Designing a minibinder for a VapC family toxin

The site on this target, a type II toxin-antitoxin system VapC family toxin from Chloroflexota, poses a problem of mixed charge. An acidic stretch runs from a helix into a loop, and nearby, arginines and glutamates sit among small residues on helical surface. A binder has to meet both kinds of charge while fitting closely. All structures and outcomes here are computational predictions, and none comes from an assay.

Target sequence: MNTIAASPPEENVPRNYVLDSFAIIGYFDDEPGSEIVGDLIRQVPKSASLFLSIINFGEIAYEAERERGDAGLQTRLAEVRSLPIAFVAADETTVLAAAHIKAKHPVSYADAFAIALAQELKATIVTGDPEFRTVEKFVDILWLREPERKRKQIEKKQAKERRATYRVKSNRERHPK

Starting binder, 76 residues: MTRREFLVKAAAKKDPELAEFIRNISREELKEVLNSFEKNGKGDPEAVAKLPNPKAEEYVDMIQDIYFEEYLPALQ

Predicted structure:
Amino acid sequence: MNTIAASPPEENVPRNYVLDSFAIIGYFDDEPGSEIVGDLIRQVPKSASLFLSIINFGEIAYEAERERGDAGLQTRLAEVRSLPIAFVAADETTVLAAAHIKAKHPVSYADAFAIALAQELKATIVTGDPEFRTVEKFVDILWLREPERKRKQIEKKQAKERRATYRVKSNRERHPK
Amino acid sequence: MTRREFLVKAAAKKDPELAEFIRNISREELKEVLNSFEKNGKGDPEAVAKLPNPKAEEYVDMIQDIYFEEYLPALQ
Repeated sequence: MNTIAASPPEENVPRNYVLDSFAIIGYFDDEPGSEIVGDLIRQVPKSASLFLSIINFGEIAYEAERERGDAGLQTRLAEVRSLPIAFVAADETTVLAAAHIKAKHPVSYADAFAIALAQELKATIVTGDPEFRTVEKFVDILWLREPERKRKQIEKKQAKERRATYRVKSNRERHPK
Repeated sequence: MTRREFLVKAAAKKDPELAEFIRNISREELKEVLNSFEKNGKGDPEAVAKLPNPKAEEYVDMIQDIYFEEYLPALQ
């Protein structure tokens, strides 16, 4: 069957990616893993198609307004709109799919919309938010930072920076419960 | 292009030392400076005072010019 490799049309279909608010905010703020998002952007439209749930767009908006006021909100909206990314509306079917995910998994309601969209599109979720580890068995994830590697890096950095004070930092940041 | 990448590229055309300054400040330092431009219309003096560079005030003024005259218009 894999003489299909002589069937170029399937090899030319772009892969679908759903970015969450973590991925978008981190991209513009130069967070670790932003280079992965940048690489995906460069692959559009030939090799990648990028999607953002309208609900996660709302998260980006309220975080920008809270942190940066109305002017910062308008800047962030312009930044996100400059990306080659499709905004996906949420109808009743999508809302009920996200609600079902929220009922079964320890993820935020907004993350549930990203997961529902990824299932619909057979897409890979692009994120560094450790809450997505709880759904990793049934949704493909492109990690911007490995949660366990991120924890080890923090512990290694703290050990390096410690001059005989602490060995332990809070482990609640970006870790699954 | 990330905000830092844009600013470094734009700064390098004007002043290589400014570009190096932008490369070397932390993500949190740069974020605080850029966010203050939108909130206050200028760099926050307290954020600027924390930067470990004797030319920090001058450099942040130059970054402000690039931000409003080049970065924001490029988003249109």

At the start, the binder's N-terminus and helix 1 meet the target's Y27, D29 and D30. Helix 3 spans the target's acidic stretch and the region from E67 to T75, while helix 5 lies against its T75, A78 and E79. Each step makes replacements in the binder that is the running best.

The first step changes T to S at position 2, N to E at 35, A to P at 74 and L to R at 75. According to the structural model, this greatly decreases binding, and no reliable pose emerges. In the starting binder, T2 rests on target Y27, N35 hydrogen-bonds to target E67 and R68, and L75 covers target A78 and E79. Proline could also disturb helix 5, but no single cause can be isolated.

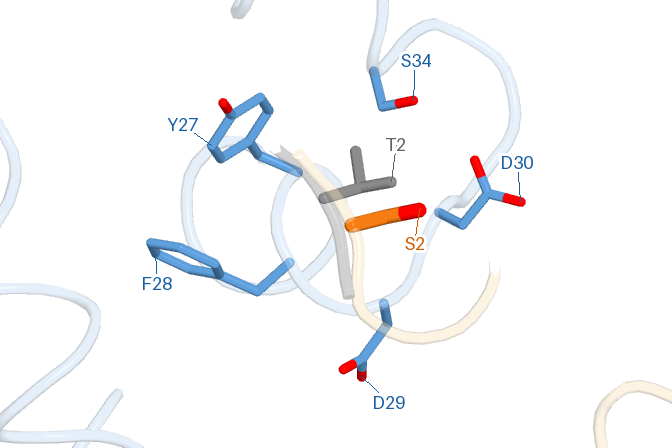
T to S at binder position 2 near target Y27 and F28, with the old side chain gray, the new one orange and target residues blue. Dashes in these pictures mark polar contacts in a single prediction; the description keeps to bonds found in a majority of the models.

If the binder undergoes R to Y at position 27, its complex is predicted to form more readily. This helix 3 residue gives up a salt bridge to target E31 but still lies against target D30, E31 and P32. A flat ring may suit that loop, especially its proline, better than a flexible charged chain. The replacement is carried forward.

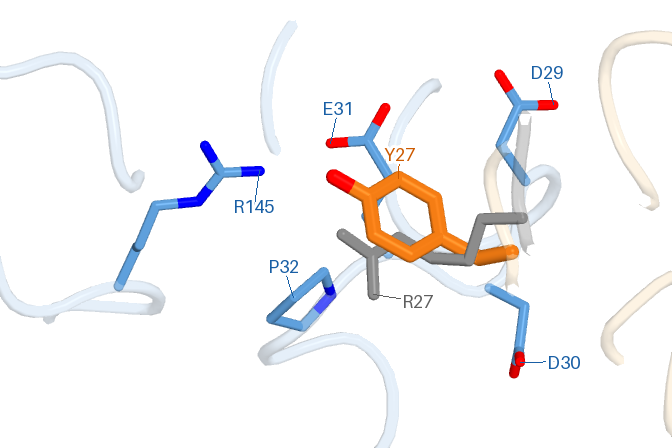
R to Y at binder position 27, with target D30, E31 and P32.

With A to S at position 74, the binder is expected to grip the target about the same. Neither side chain makes steady target contact from this spot on helix 5, and alanine stays.

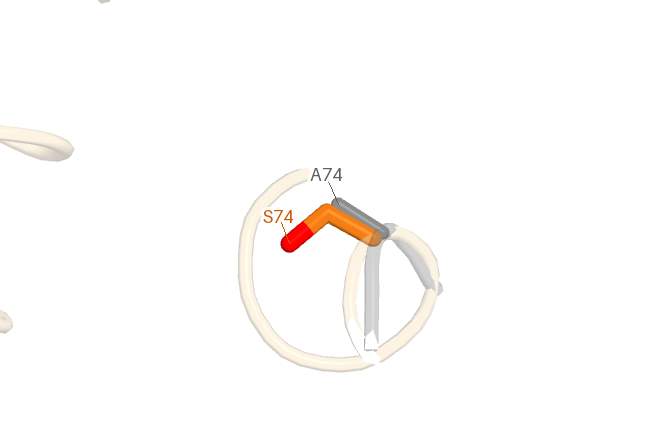
A to S at binder position 74, with no target residue close enough to draw.

Once R to Q at position 4, E to Q at 38, K to A at 39 and L to A at 75 are considered, binding is expected to fall far below the running best. The variant has no dependable pose. It removes the charges that pair binder R4 with target D30 and binder E38 with target R68, and it shortens L75, so several losses may add up.

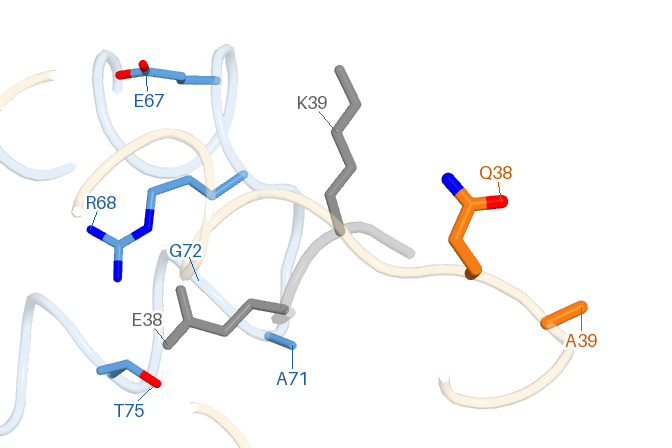
E to Q at binder position 38 and K to A at 39, overlaid on the earlier pose near target E67 and R68.

In the structural model, L to F at position 75 decreases binding. The ring keeps leucine's contacts with target A78 and E79 and also reaches target S82. The contacts do not explain the loss, though a rigid ring may fit this helical surface less comfortably. Leucine stays.

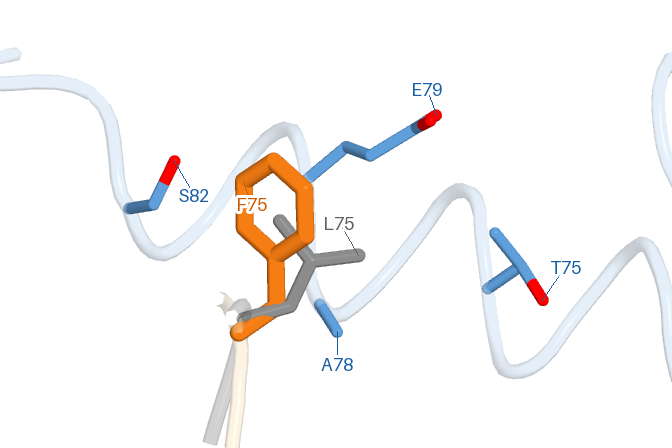
L to F at binder position 75, with target A78, E79 and S82.

If the binder takes S to T at position 26 and Y to F at 67, the complex should form more readily, by prediction. Loop position 26 has no steady target contact either way, and helix 5 position 67 loses its faint touch on target R68 and T75. Elsewhere, binder R3 moves its salt bridge from target D29 to E79, binder E38 settles against target R68, and binder K31 loses its bridge to target E67. The benefit may therefore be indirect. Both replacements are kept, with neither credited alone.

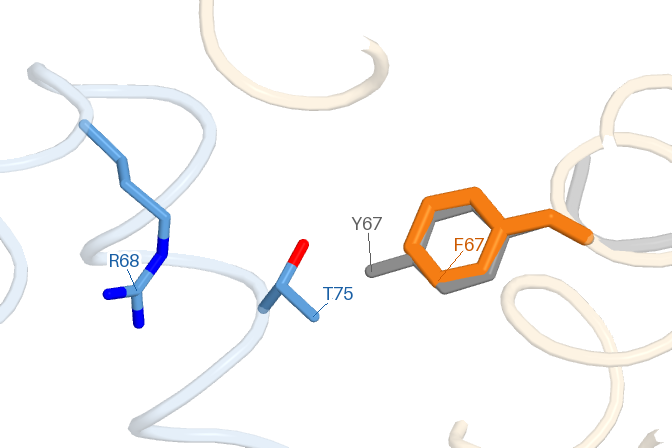
Y to F at binder position 67, with target R68 and T75.

With R to F at position 4 and L to R at 72, the modelled grip is far worse, and the binder finds no convincing placement. Phenylalanine cannot reproduce the salt bridge to target D30, and arginine puts a charge where leucine rested on target T75. Either could be responsible.

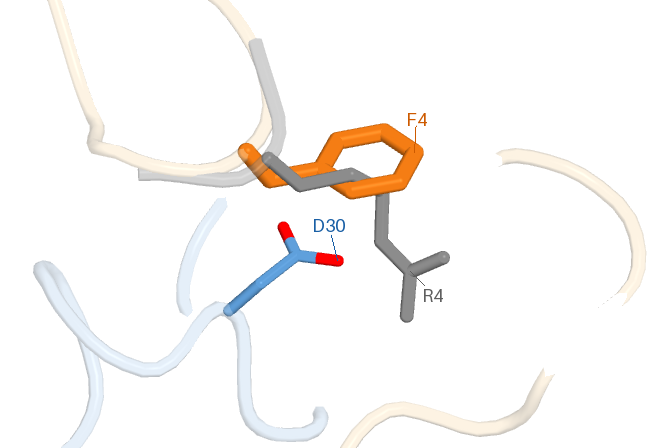
R to F at binder position 4, overlaid on the earlier pose near target D30.

For R to Y at position 4, K to Y at 31, E to R at 38 and L to Y at 72, binding is expected to drop sharply from the running best. The pose becomes uncertain. The first three residues had formed salt bridges with target D30, D29 and R68 respectively, and the new arginine would plausibly repel R68.

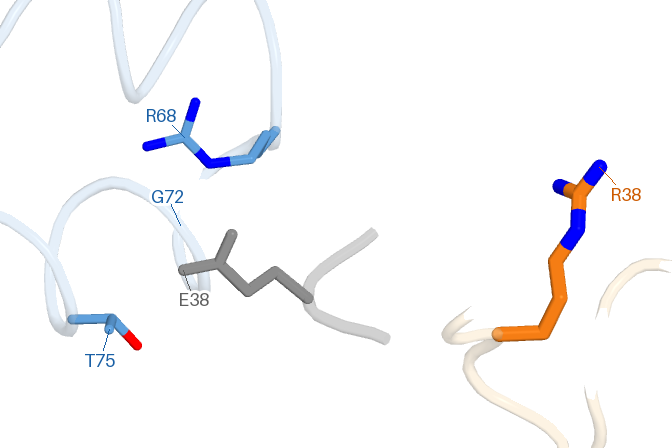
E to R at binder position 38, overlaid on the earlier pose near target R68, G72 and T75.

According to the model, T to V at position 2, N to W at 35, E to R at 38 and L to S at 72 greatly decrease binding. No trustworthy pose remains. Binder N35 and E38 both lay against target R68, so added bulk and reversed charge there are likely suspects, though the contacts of positions 2 and 72 may suffer too.

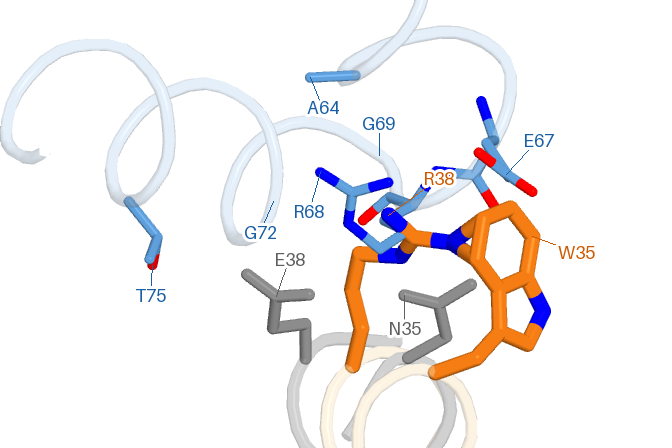
E to R at binder position 38 and N to W at 35, overlaid on the earlier pose near target E67 and R68.

If the binder undergoes R to A at position 3, the complex is predicted to form far less readily, with no settled pose. This helix 1 arginine makes a backbone hydrogen bond with target F28 and a salt bridge with target E79. Alanine could still offer the backbone bond, so the long, charged side chain appears essential, despite its closeness to target R68 and R76.

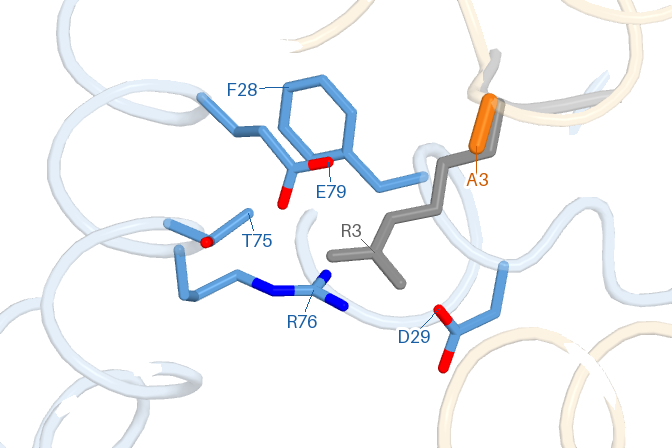
R to A at binder position 3, overlaid on the earlier pose near target F28, R76 and E79.

With R to E at position 4, E to Y at 38, Y to F at 71 and L to A at 75, the predicted grip is much worse and the placement unreliable. Position 4 now brings an acid toward target D30, 38 loses its charge pairing with target R68, and 71 loses the hydroxyl that bonded to target E79. These effects cannot be separated from the shortening of L75.

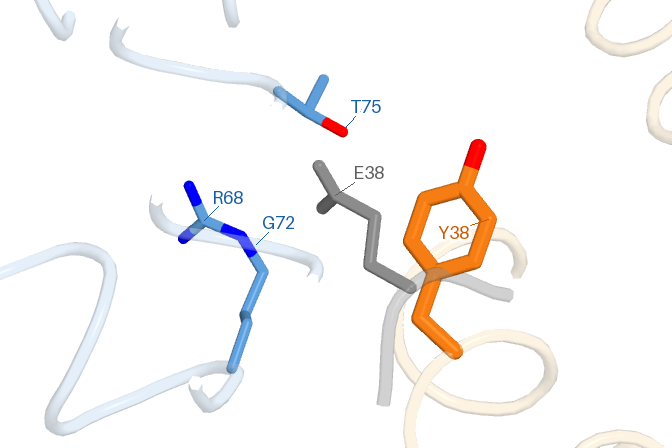
E to Y at binder position 38, overlaid on the earlier pose near target R68, G72 and T75.

Once F to I at position 37 is considered, binding is expected to stay level with the running best. Neither residue steadily touches the target from helix 3. Binder K39 gains contact with target R68 while binder E38 loses it with target T75, and phenylalanine stays.

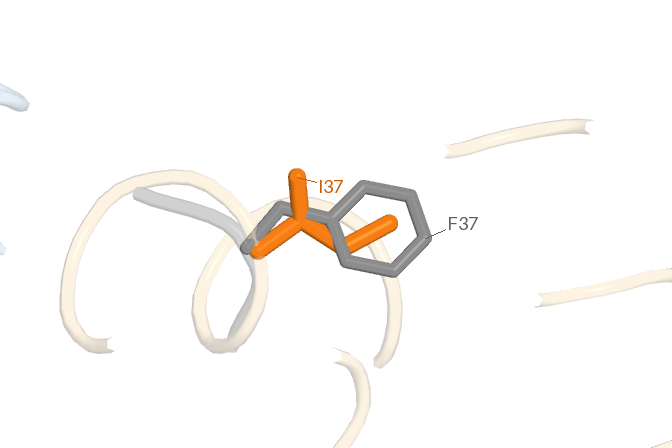
F to I at binder position 37, with no target residue close enough to draw.

The structural model has Y to R at position 27 with L to R at 75 decreasing binding. Binder R27 forms a salt bridge and a hydrogen bond with target D30, and binder R75 hydrogen-bonds to target S82. These added polar contacts bring no net gain, consistent with the earlier preference for tyrosine at 27, although position 75 may share the cost.

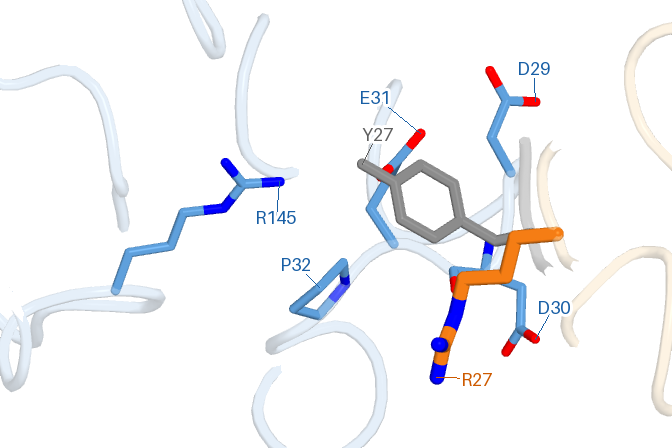
Y to R at binder position 27, with target D30, E31 and P32.

If A to S at position 74 is made in the current running best, the complex is predicted to form about as readily. The position again has no steady target contact, and alanine is retained.

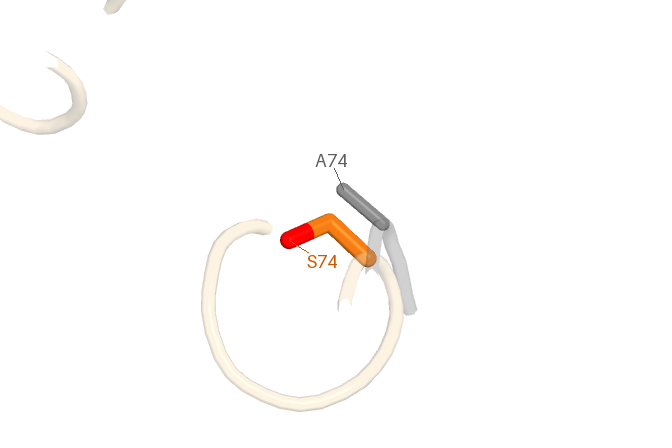
A to S at binder position 74, with no target residue within drawing range.

With K to G at position 39 and L to E at 75, the computed grip is far worse, with no clear pose. Binder K39 only grazed target E67 and R68, but glycine may loosen helix 3. Glutamate at 75 would bring a like charge to target E79, where leucine had fitted.

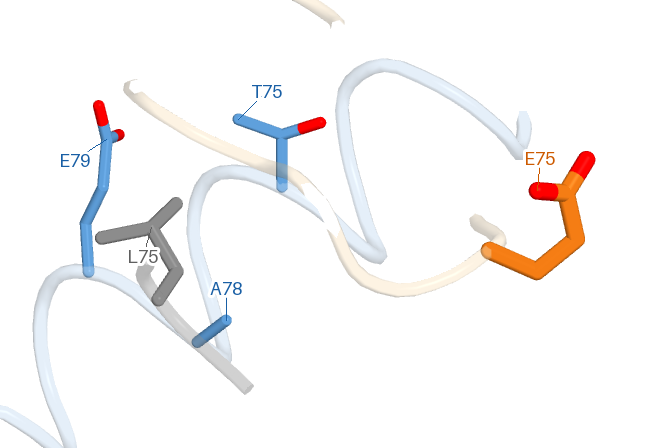
L to E at binder position 75, overlaid on the earlier pose near target A78 and E79.

Given T to K at position 2, R to T at 3, N to D at 35 and Y to K at 71, binding is expected to fall steeply from the running best. No credible pose is found. Losing binder R3 could be enough, as the alanine variant suggests, but the other replacements also alter residues that touched target Y27, R68 and E79.

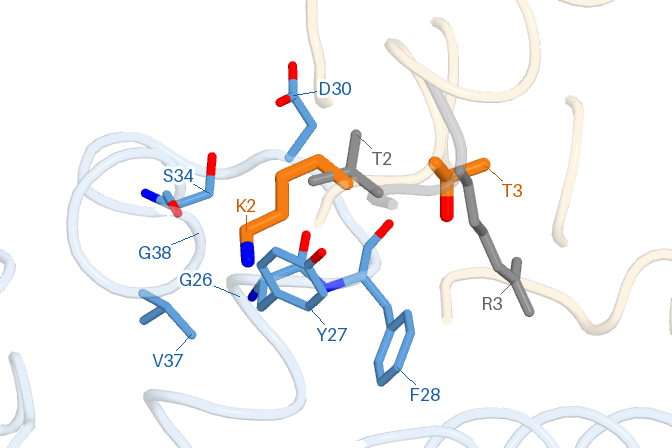
R to T at binder position 3 and T to K at 2, overlaid on the earlier pose near target Y27, F28 and D30.

According to the structural model, Y to W at position 27 with K to Y at 39 decreases binding. Tryptophan covers the same target D30, E31 and P32, while binder Y39 rests on target R68 and G69. The contacts leave the decline unexplained, and neither ring is kept.

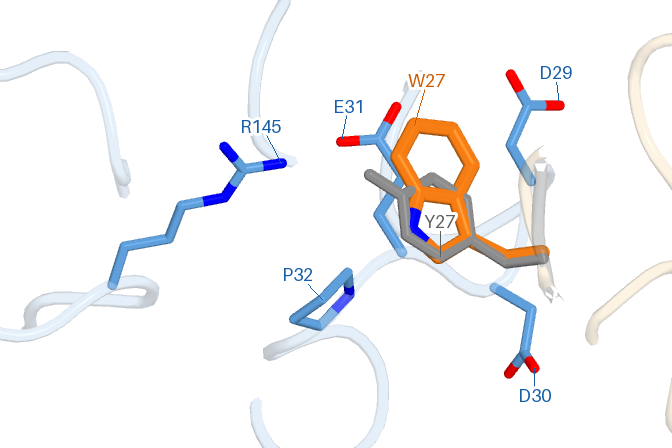
Y to W at binder position 27, with target D30, E31 and P32.

If the binder undergoes E to R at position 29, K to R at 31, Q to R at 64 and L to V at 72, the complex is predicted to form more readily. Binder R31 stays against target D29 but shifts its salt bridge from there to target E31. Positions 29 and 64 make no steady target contact, V72 only brushes target T75, and binder E38 loses touch with T75. Extra positive charge may complement the acidic stretch, but no replacement is isolated. All four are carried forward.

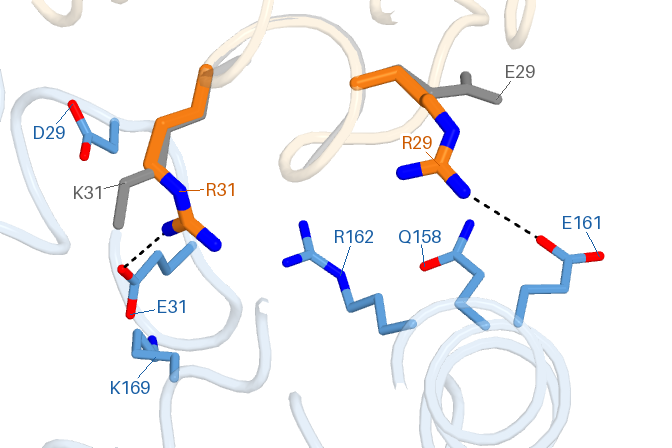
K to R at binder position 31 and E to R at 29, with target residues including D29 and E31.

This design is the overall best, with predicted binding far better than the start and a confidently modelled interface.

Final binder: MTRREFLVKAAAKKDPELAEFIRNITYERLREVLNSFEKNGKGDPEAVAKLPNPKAEEYVDMIRDIFFEEYVPALQ

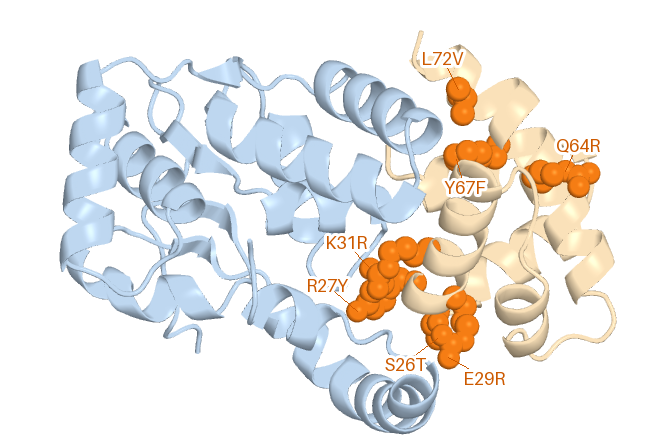
The whole final complex, with the target pale blue, the binder pale orange and side chains that differ from the start as orange spheres.

For this target, the predictions favor arginine at binder position 3 to reach target E79, tyrosine at 27 against the target's D30 to P32 loop, and leucine at 75 over target A78 and E79. Each of these has support from a single replacement. Less directly, they favor positive side chains at 4 and 31 facing target D30 and E31, asparagine at 35 and glutamate at 38 against target R68, and a tyrosine hydroxyl at 71 for target E79. Threonine at 2 is retained against target Y27, while 37 and 74 tolerate the mild changes tried. The predictions argue against shortening R3, placing phenylalanine at 75, and probably against reversing charge at 4, reversing it at 38 or adding it at 75. They also caution against assuming that a larger side chain or an extra contact makes a better binder.